# An antibody interface with a gamma-butyrobetaine hydroxylase-like domain

The target is a gamma-butyrobetaine hydroxylase-like N-terminal domain-containing protein from a Marinimicrobia bacterium. The site consists mostly of strands and loops, where aromatic side chains and exposed backbone lie among charged residues.

Target sequence, possibly a single domain: MNEQQVQIKDTEIVNDYLLIQWTDETDSVISLRMMRDNCPCASCAGEKDVLGNVYKGPPLKMTAQSYQLKGLQPVGYYGLRPFWADSHTTGIYTIELLKELAAAE

Starting antibody Fv: VH: EVKLVESGGGLVKPGGSLKLSCAASGFTFSSSFMSWVRQTADKRLEWVASITNRDTAYYSGSVKGRFTISRDIARNILYLQMSSLRSEDTAMYYCARADEDDGYFDHWGQGTLVTVSS VL: DVVVTQTPLSLPVSLGDQASISCRSSEVYNWDLYINFLEWYLQKPGQSPKLLIYKTSDRAPGVPDRFSGSGSGTDFTLKISRVEAEDLGVYYCFDTNVNSLKFGGGTKLEIK

Modelled complex:
């Protein structure tokens, strides 16, 4: 049985970090590098086979712009879509993923 | 080809329950974000509920606590369990897939009609 | 509560006319780098809605270039440069904001 998750109340960019304020009055901090290196889109994360193996395409060419944000778009109640300065705009970071990445810092 | 087929609509009395199904094919259902959107007789559209590829559910305020969205990954079926139905829940219910990369509703089913009437 | 107001509710046109539809959201967010995008859907008679525009101005695949979207903040516009018979139906804007997920009330594009 699924239950409705906490939502994003506010975001702020400080230096190389995304700060997220949640509606339950908690906060998360994620480095932009952590976000980009863990982009969930098919190009970045690859696809899983039935055995759980992950298969990725050729590595993307990363530049300094690959780790700079130009924008953040909320997606439904459930996530954020970053717009990176290298024009990478695929990848929806669910609230669960954002919290996982913050915990791994 | 992406295909979404809703079923389970019908006539039900206020306070009743109904479970809608949406059979999905032509895409990787387990990794998809799915939603229910309804259309009332005056042609207004209302987002009802969404479920993520991690099975986290989100509801509009008008249905929260009365409806439950769920899915059966093995059978590729999206569900909407509706309870404590009211006359204002009368609508055509659409199953919709959100585009994995951009989030817009890129495919919609043909809908299933729910009528809540005494 | 977020309110999404779409105007006009009915838009009678002659074929070949230019048409313009407005959508306004009642809320503005001050998040850093926040992008408020809008989507436009067309529902032709007897059909399910179909995406026309996403990211405020990007046309969905197969959508002709006579459709253009624009706007920012709370105010958005869909324009049709030369209305054709296949464009008739009801147009809906959709505010995808994290705390909204609201459709506009619809604009019926019809022949006068």
């Amino acid at each position: 049985m699924n239950e409705q998750q906490v939502q994003i109340k506010d975001t702020e960019i400080v230096n190389d970090y995304l700060l997220i304020q949640w509606t339950d009055e908690t906060d998360s901090v994620i480095s932009l590098r952590m976000m980009r290196d863990n982009c969930p889109c098919a190009s970045c994360a690859g696809e899983k086979d039935v055995l759980g193996n992950v298969y990725k395409g050729p590595p993307l060419k990363m530049t300094a712009q690959s780790y700079q944000l130009k924008g953040l778009q909320p997606v439904g109640y459930y996530g954020l879509r970053p717009f990176w300065a290298d024009s990478h705009t695929t990848g929806i970071y669910t609230i669960e993923l954002l919290k996982e990445l913050a915990a791994a810092e | 080809e992406v295909k979404l087929v809703e079923s389970g609509g019908g006539l039900v009395k206020p306070g009743g329950s109904l479970k809608l199904s949406c059979a999905a094919s032509g895409f990787t259902f387990s990794s998809s974000f799915m939603s229910w959107v309804r259309q009332t007789a005056d042609k207004r559209l209302e987002w009802v509920a969404s479920i993520t590829n991690r099975d986290t559910a989100y509801y509009s305020g008008s249905v929260k606590g009365r409806f439950t969205i769920s899915r059966d990954i093995a059978r590729n079926i999206l569900y909407l369990q509706m309870s404590s139905l009211r006359s204002e829940d009368t609508a055509m219910y659409y199953c919709a897939r959100a585009d994995e990369d951009d989030g817009y509703f890129d495919h919609w089913g043909q809908g299933t009609l729910v009528t809540v009437s005494s | 509560d977020v309110v999404v107001t779409q105007t006009p509710l009915s838009l009678p046109v002659s074929l070949g006319d230019q048409a313009s539809i407005s959508c306004r959201s009642s809320e503005v967010y001050n998040w850093d780098l926040y992008i408020n995008f809008l989507e436009w859907y067309l529902q032709k008679p007897g059909q399910s809605p179909k995406l026309l525009i996403y990211k405020t101005s990007d046309r969905a695949p197969g959508v002709p270039d006579r459709f253009s979207g624009s706007g920012s903040g709370t105010d958005f516009t869909l324009k049709i440069s030369r209305v054709e018979a296949e464009d008739l139906g009801v147009y809906y804007c959709f505010d995808t904001n994290v705390n909204s997920l609201k459709f506009g009330g619809g604009t019926k594009l019809e022949i006068k």

Numbering is sequential along each chain. All structures and outcomes here are computed, not measured.

Initially, the light chain's CDR-L1 loop lies against target I8 to I13 and L69 to P74, while CDR-L3 meets P74 to Y77. The heavy chain surrounds target Y78 and forms a salt bridge with R81. Each design is built on and compared with the best so far, called the reference.

## The loops around target Y77, Y78 and L72

Design 1 combines heavy-chain A to S at position 57, Y to Q at 59 and G to S at 103 with light-chain L to N at 101. Predicted affinity is about the same. The heavy-chain positions only graze the target to begin with, and light-chain N101 rests on target G76 and Y77 as leucine does. Edits that bring no predicted gain are dropped, here and throughout.

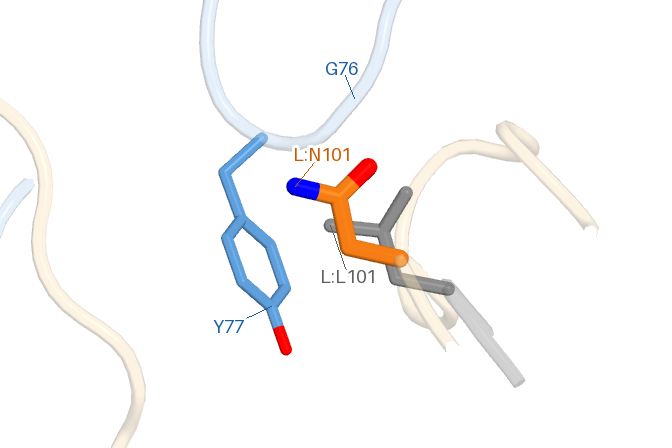
Light-chain L to N at position 101 is shown by target G76 and Y77, with the old side chain gray, the new orange and the target blue. These views use one predicted model apiece and draw its polar contacts as dashes; the discussion ignores those that don't recur across predictions.

Design 2 makes heavy-chain A to G at position 98 and D to E at 102, plus light-chain L to D at 33 and L to F at 101. The predicted loss is large, and the complex cannot be placed reliably. Light-chain L33 normally nestles against target I13 and L69 to G71. Burying a charge there is plausibly costly, though the other edits may contribute.

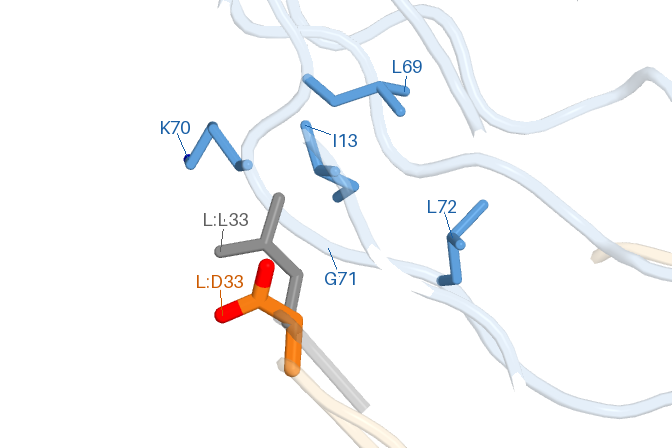
Light-chain L to D at position 33 appears with target I13 and L69 to L72.

Design 3 changes heavy-chain T to I at position 52 and A to I at 98. The pair is predicted to boost binding. As before, position 52 lies against target Y78 and position 98 skims it, but larger nonpolar groups may suit that ring better. Heavy-chain N53 and D101 also gain hydrogen bonds to target T94 and G91, respectively. Both edits enter the reference.

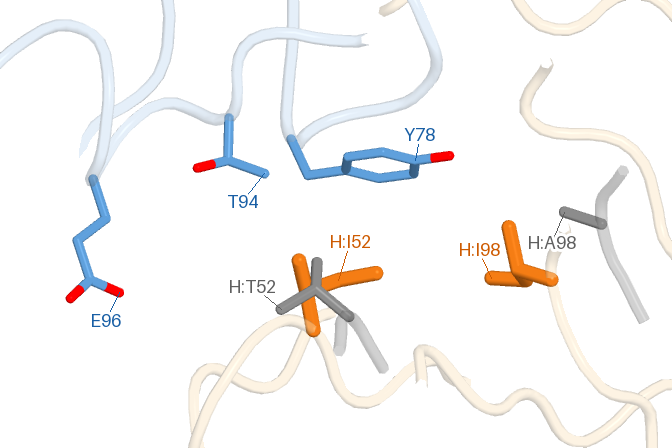
Heavy-chain T to I at position 52 and A to I at 98 appear with target Y78, T94 and E96.

## CDR-L1 and the heavy-chain loops

Design 4 makes light-chain Y to R at position 29 and F to W at 37. Predicted binding hardly moves. Arginine gives up a faint contact with target P74. Tryptophan keeps target Q73 and R81 and reaches F83 and T89, so broader contact need not improve a design.

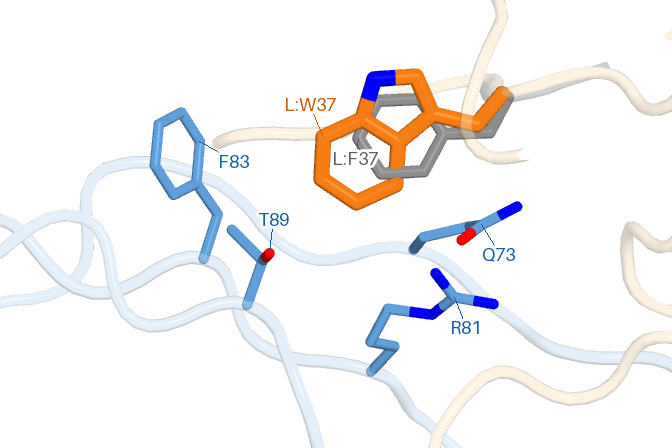
Light-chain F to W at position 37 appears with target Q73, R81, F83 and T89.

Design 5 joins heavy-chain S to N at position 31 and T to I at 56 with light-chain D to E at 32 and I to V at 35. The set is computed to be neutral. Heavy-chain I56 fits more closely against target Q5 and E96, while light-chain V35 loses target F83 and light-chain E32 still faces the like charge of target E12. These effects may offset one another.

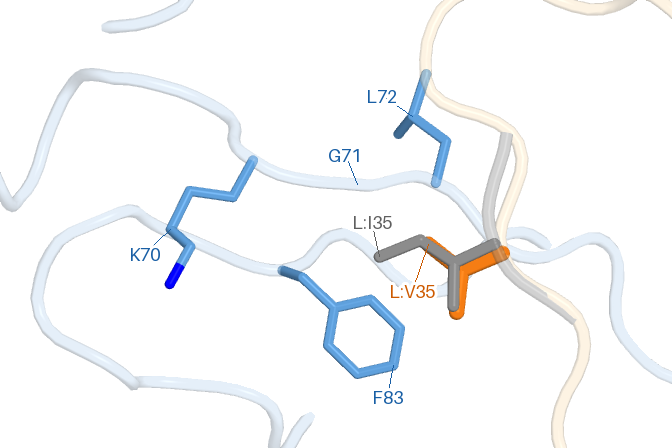
Light-chain I to V at position 35 appears with target G71, L72 and F83.

Design 6 pairs heavy-chain G to I at position 26 with light-chain I to L at 35. Predicted affinity holds level. Heavy-chain position 26 stays off the target. The leucine, an isomer of isoleucine, preserves packing on target G71 and F83 and the backbone hydrogen bond with L72.

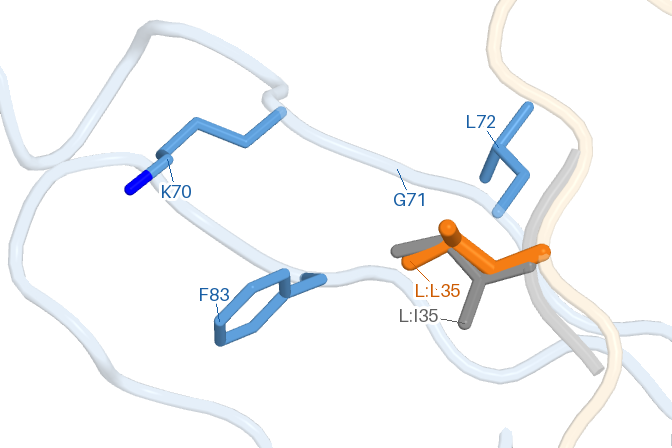
Light-chain I to L at position 35 appears with target G71, L72 and F83.

Design 7 makes heavy-chain D to P at position 101 and light-chain I to A at 35. Predicted affinity is far lower, with no dependable binding geometry. In the reference, heavy-chain D101 hydrogen-bonds to the backbone of target A42 and G91. Proline, rigid and lacking an amide hydrogen, could disrupt this arrangement, while alanine could leave a gap beside target F83. Neither edit is isolated.

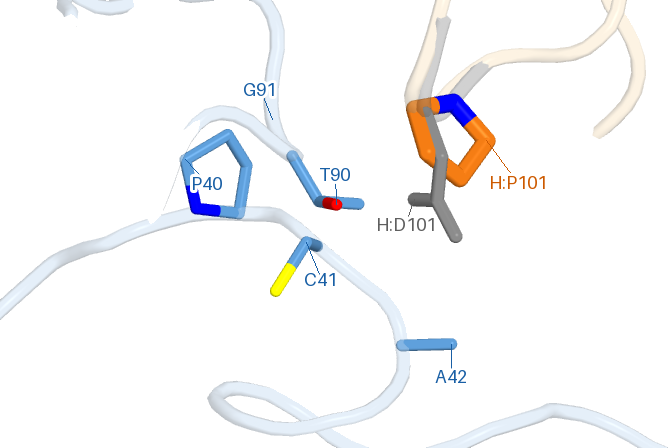
Heavy-chain D to P at position 101 is laid onto the reference pose near target C41, A42, T90 and G91.

Design 8 combines heavy-chain R to E at position 54 with light-chain L to F at 33. There is no clear predicted change, although heavy-chain position 54 loses its salt bridge, which in this reference is with target E96. Phenylalanine keeps the leucine's contacts, suggesting that the patch by target I13 accepts a larger hydrophobe.

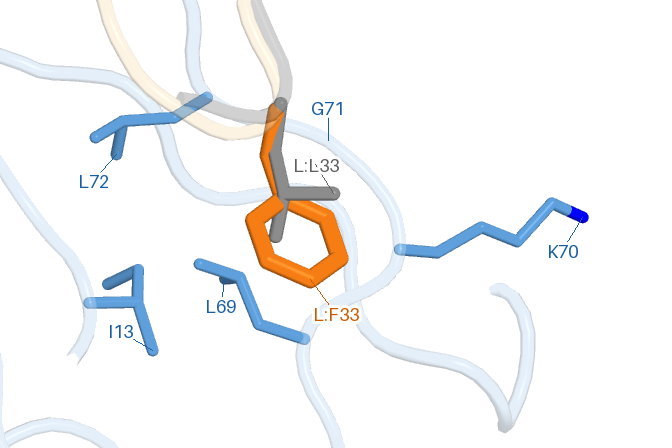
Light-chain L to F at position 33 appears with target I13 and L69 to L72.

Design 9 changes heavy-chain F to P at position 27 and T to I at 56. Computed binding stays similar. A glancing contact with target V50 disappears and isoleucine settles against target E96, apparently minor changes at the rim.

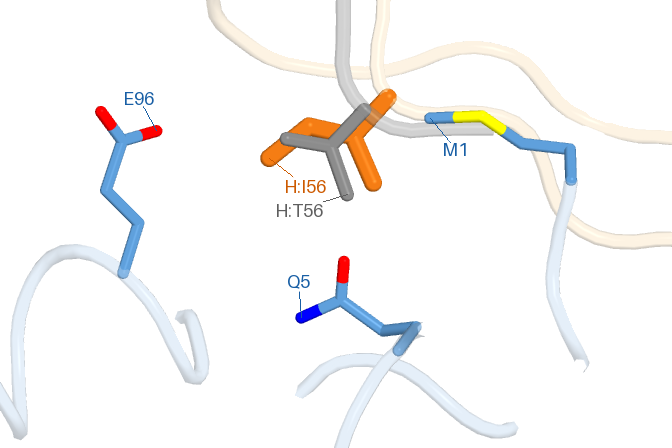
Heavy-chain T to I at position 56 appears with target M1, Q5 and E96.

## CDR-L3, CDR-H3 and their neighbors

Design 10 makes light-chain F to V at position 37 and T to Q at 96. The result is a predicted gain. Valine keeps target Q73 and trades R81 for F83. Glutamine retains the backbone hydrogen bond with target G76 but loses threonine's bond to Q73. Elsewhere, light-chain D32 gains a backbone bond to target T11 and light-chain V98 loses one to target G76. These exchanges do not clearly explain the gain. Both edits are carried forward.

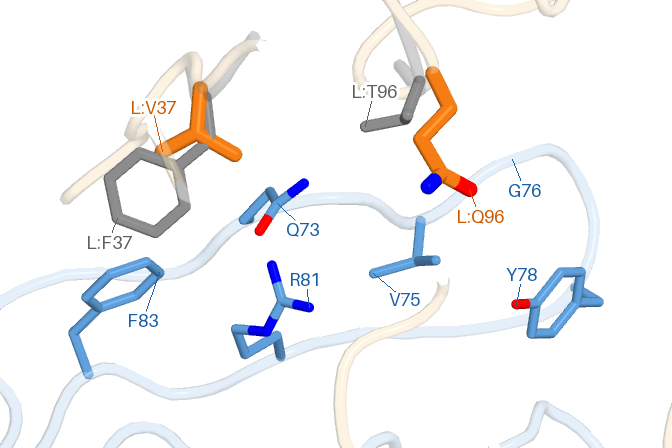
Light-chain T to Q at position 96 and F to V at 37 appear with target Q73, G76, R81 and F83.

Design 11 pairs heavy-chain E to K at position 100 with light-chain N to T at 97. Predicted affinity is essentially unchanged. Either charge only brushes target I92, and threonine sits loosely by target P74 and G76.

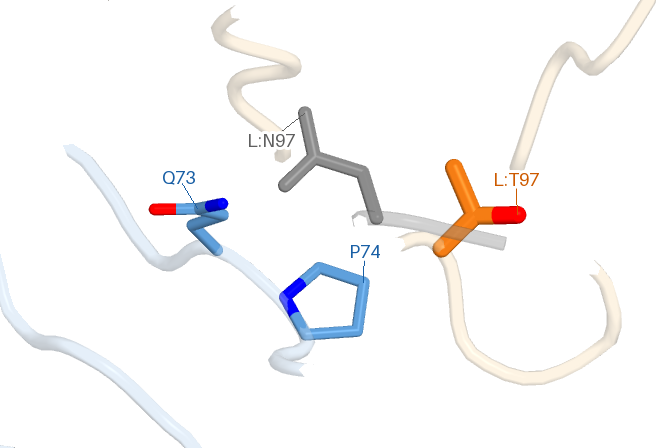
Light-chain N to T at position 97 appears with target Q73 and P74.

Design 12 makes heavy-chain I to T at position 52 and D to N at 101. This is computed to be unfavorable. Threonine loosens the contact with target Y78, and asparagine keeps the hydrogen bonds to target A42 and G91 but loses C41. Heavy-chain N53 also lets go of target T94 and E96. Together with design 3, this hints that heavy-chain I52 is useful, though it is never edited alone.

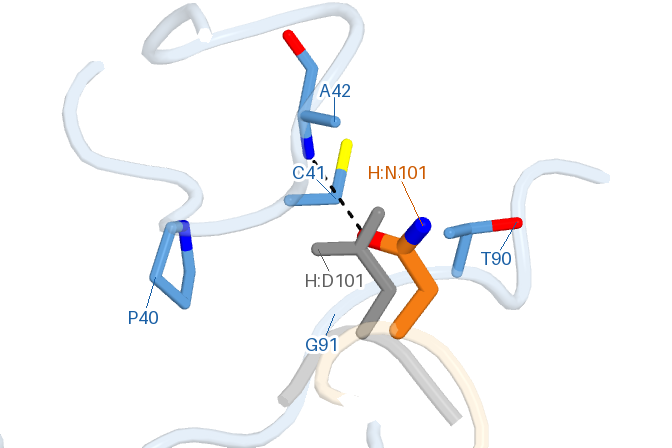
Heavy-chain D to N at position 101 appears with target C41, A42, T90 and G91.

Design 13 combines heavy-chain D to T at position 102 with light-chain N to R at 99. The edits are predicted to diminish binding. Uncharged threonine cannot keep the salt bridge to target R81, a likely cause. However, the arginine also alters contacts at target Y77, gaining a backbone hydrogen bond while light-chain L101 loses its packing there.

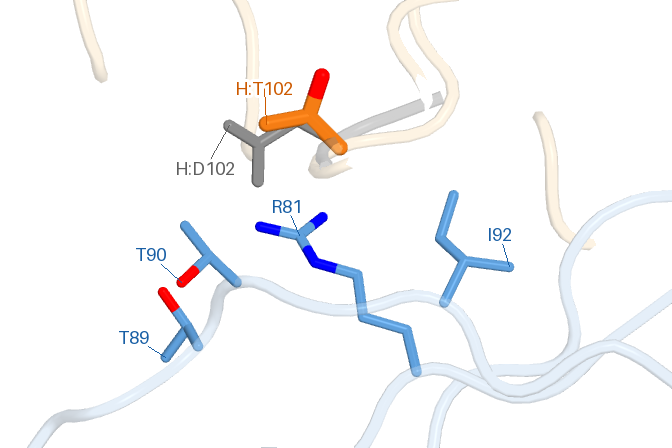
Heavy-chain D to T at position 102 appears with target R81 and I92.

Design 14 changes light-chain N to R at position 36 and N to T at 97. Predicted binding is comparable to the reference. Neither residue at position 36 engages the target here. Threonine hydrogen-bonds to target Q73 and lies against P74, without evident net benefit.

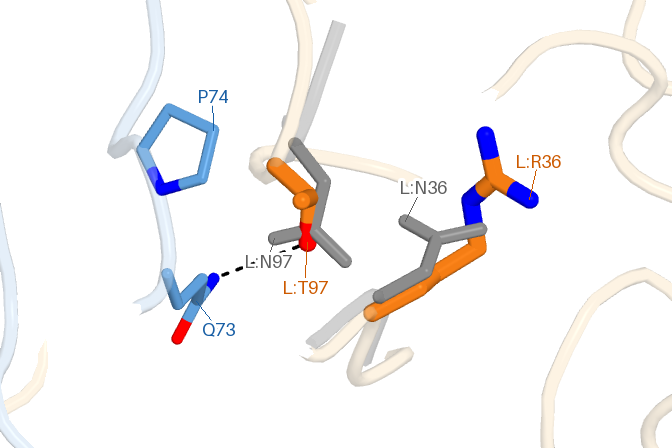
Light-chain N to T at position 97 and N to R at 36 appear with target Q73 and P74.

Design 15 makes light-chain Y to V at position 34, V to H at 37, N to H at 97 and N to I at 99. A large predicted loss follows. Position 34 still meets target P74, but position 37 loses target F83, 97 leaves the surface, and 99 shifts from target Y77 to I8 and K9. Heavy-chain N53 and D101 also lose contacts, so the edits may collectively disturb how the antibody sits.

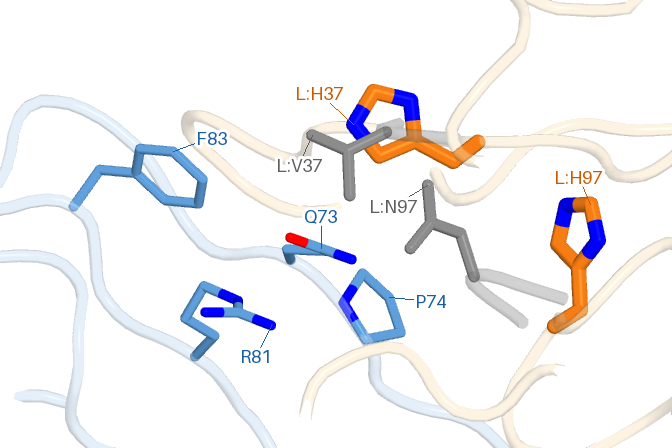
Light-chain V to H at position 37 and N to H at 97 appear with target Q73, P74, R81 and F83.

Design 16 pairs heavy-chain D to Y at position 101 with light-chain L to M at 101. The computed effect is neutral. Tyrosine keeps the backbone bond with target G91 and spreads over C41, A42 and E47, while methionine preserves contact with target G76 and Y77. Backbone geometry may therefore matter more than charge at heavy-chain position 101.

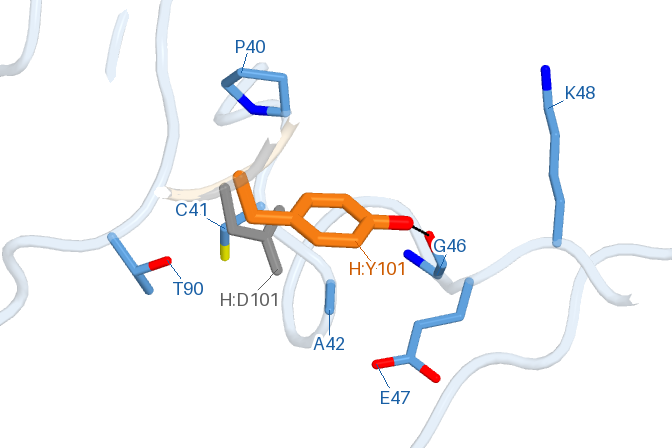
Heavy-chain D to Y at position 101 appears with target C41, A42, G46 and E47.

Design 17 joins heavy-chain E to K at position 100 with light-chain D to P at 32, N to T at 97 and N to G at 99. Predicted affinity is higher, and all four edits are kept. Lysine still only skims target I92, threonine hydrogen-bonds to target Q73, and glycine largely withdraws from target Y77. Proline gives up hydrogen bonds to target T11 and I13, but removes a negative charge near target E12 and may stiffen the loop. Light-chain V98 gains a backbone bond with target P74, and heavy-chain I98 closes onto target Y78. Since the lysine and threonine are neutral together in design 11, the gain probably depends on proline, glycine or both, perhaps in concert with them.

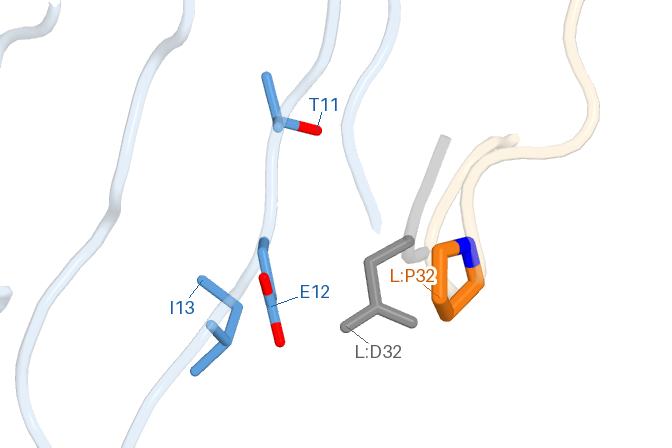
Light-chain D to P at position 32 appears with target T11, E12 and I13.

## The whole interface

Design 17 is the best overall, with a large predicted gain over the start and a confidently modelled interface. It carries heavy-chain I52, I98 and K100, and light-chain P32, V37, Q96, T97 and G99.

Final sequence: VH: EVKLVESGGGLVKPGGSLKLSCAASGFTFSSSFMSWVRQTADKRLEWVASIINRDTAYYSGSVKGRFTISRDIARNILYLQMSSLRSEDTAMYYCARIDKDDGYFDHWGQGTLVTVSS VL: DVVVTQTPLSLPVSLGDQASISCRSSEVYNWPLYINVLEWYLQKPGQSPKLLIYKTSDRAPGVPDRFSGSGSGTDFTLKISRVEAEDLGVYYCFDQTVGSLKFGGGTKLEIK

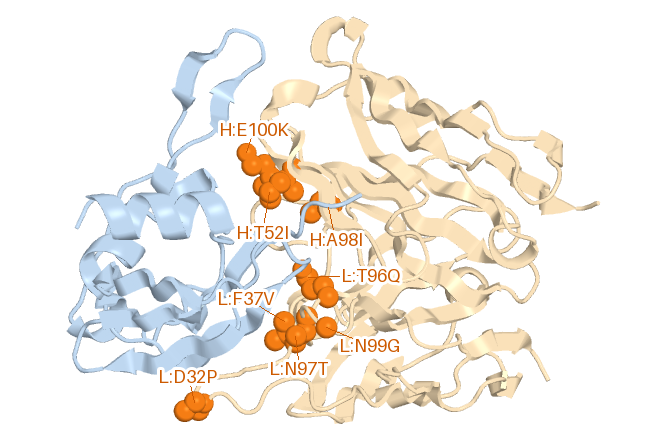
The final complex shows the target in pale blue and the antibody in pale orange, with side chains that differ from the start as orange spheres.

The predictions favor aromatic and aliphatic cover for target Y77 and Y78, supplied by heavy-chain F33, W47, I52, Y58 and I98. They favor an acidic partner for target R81 at heavy-chain position 102, and a residue at heavy-chain 101 that preserves backbone pairing with target G91.

On the light chain, they favor hydrophobes whose backbones pair with target L72: leucine or phenylalanine at 33, and isoleucine, leucine or valine at 35. Compact light-chain V37 suits target F83, while light-chain Q96, T97 and V98 hydrogen-bond along target Q73 to G76.

The choices to avoid, each seen only alongside other edits, are a charge at light-chain 33, alanine at light-chain 35, wholesale changes around target Q73 and P74, proline at heavy-chain 101 and removal of the acid at heavy-chain 102.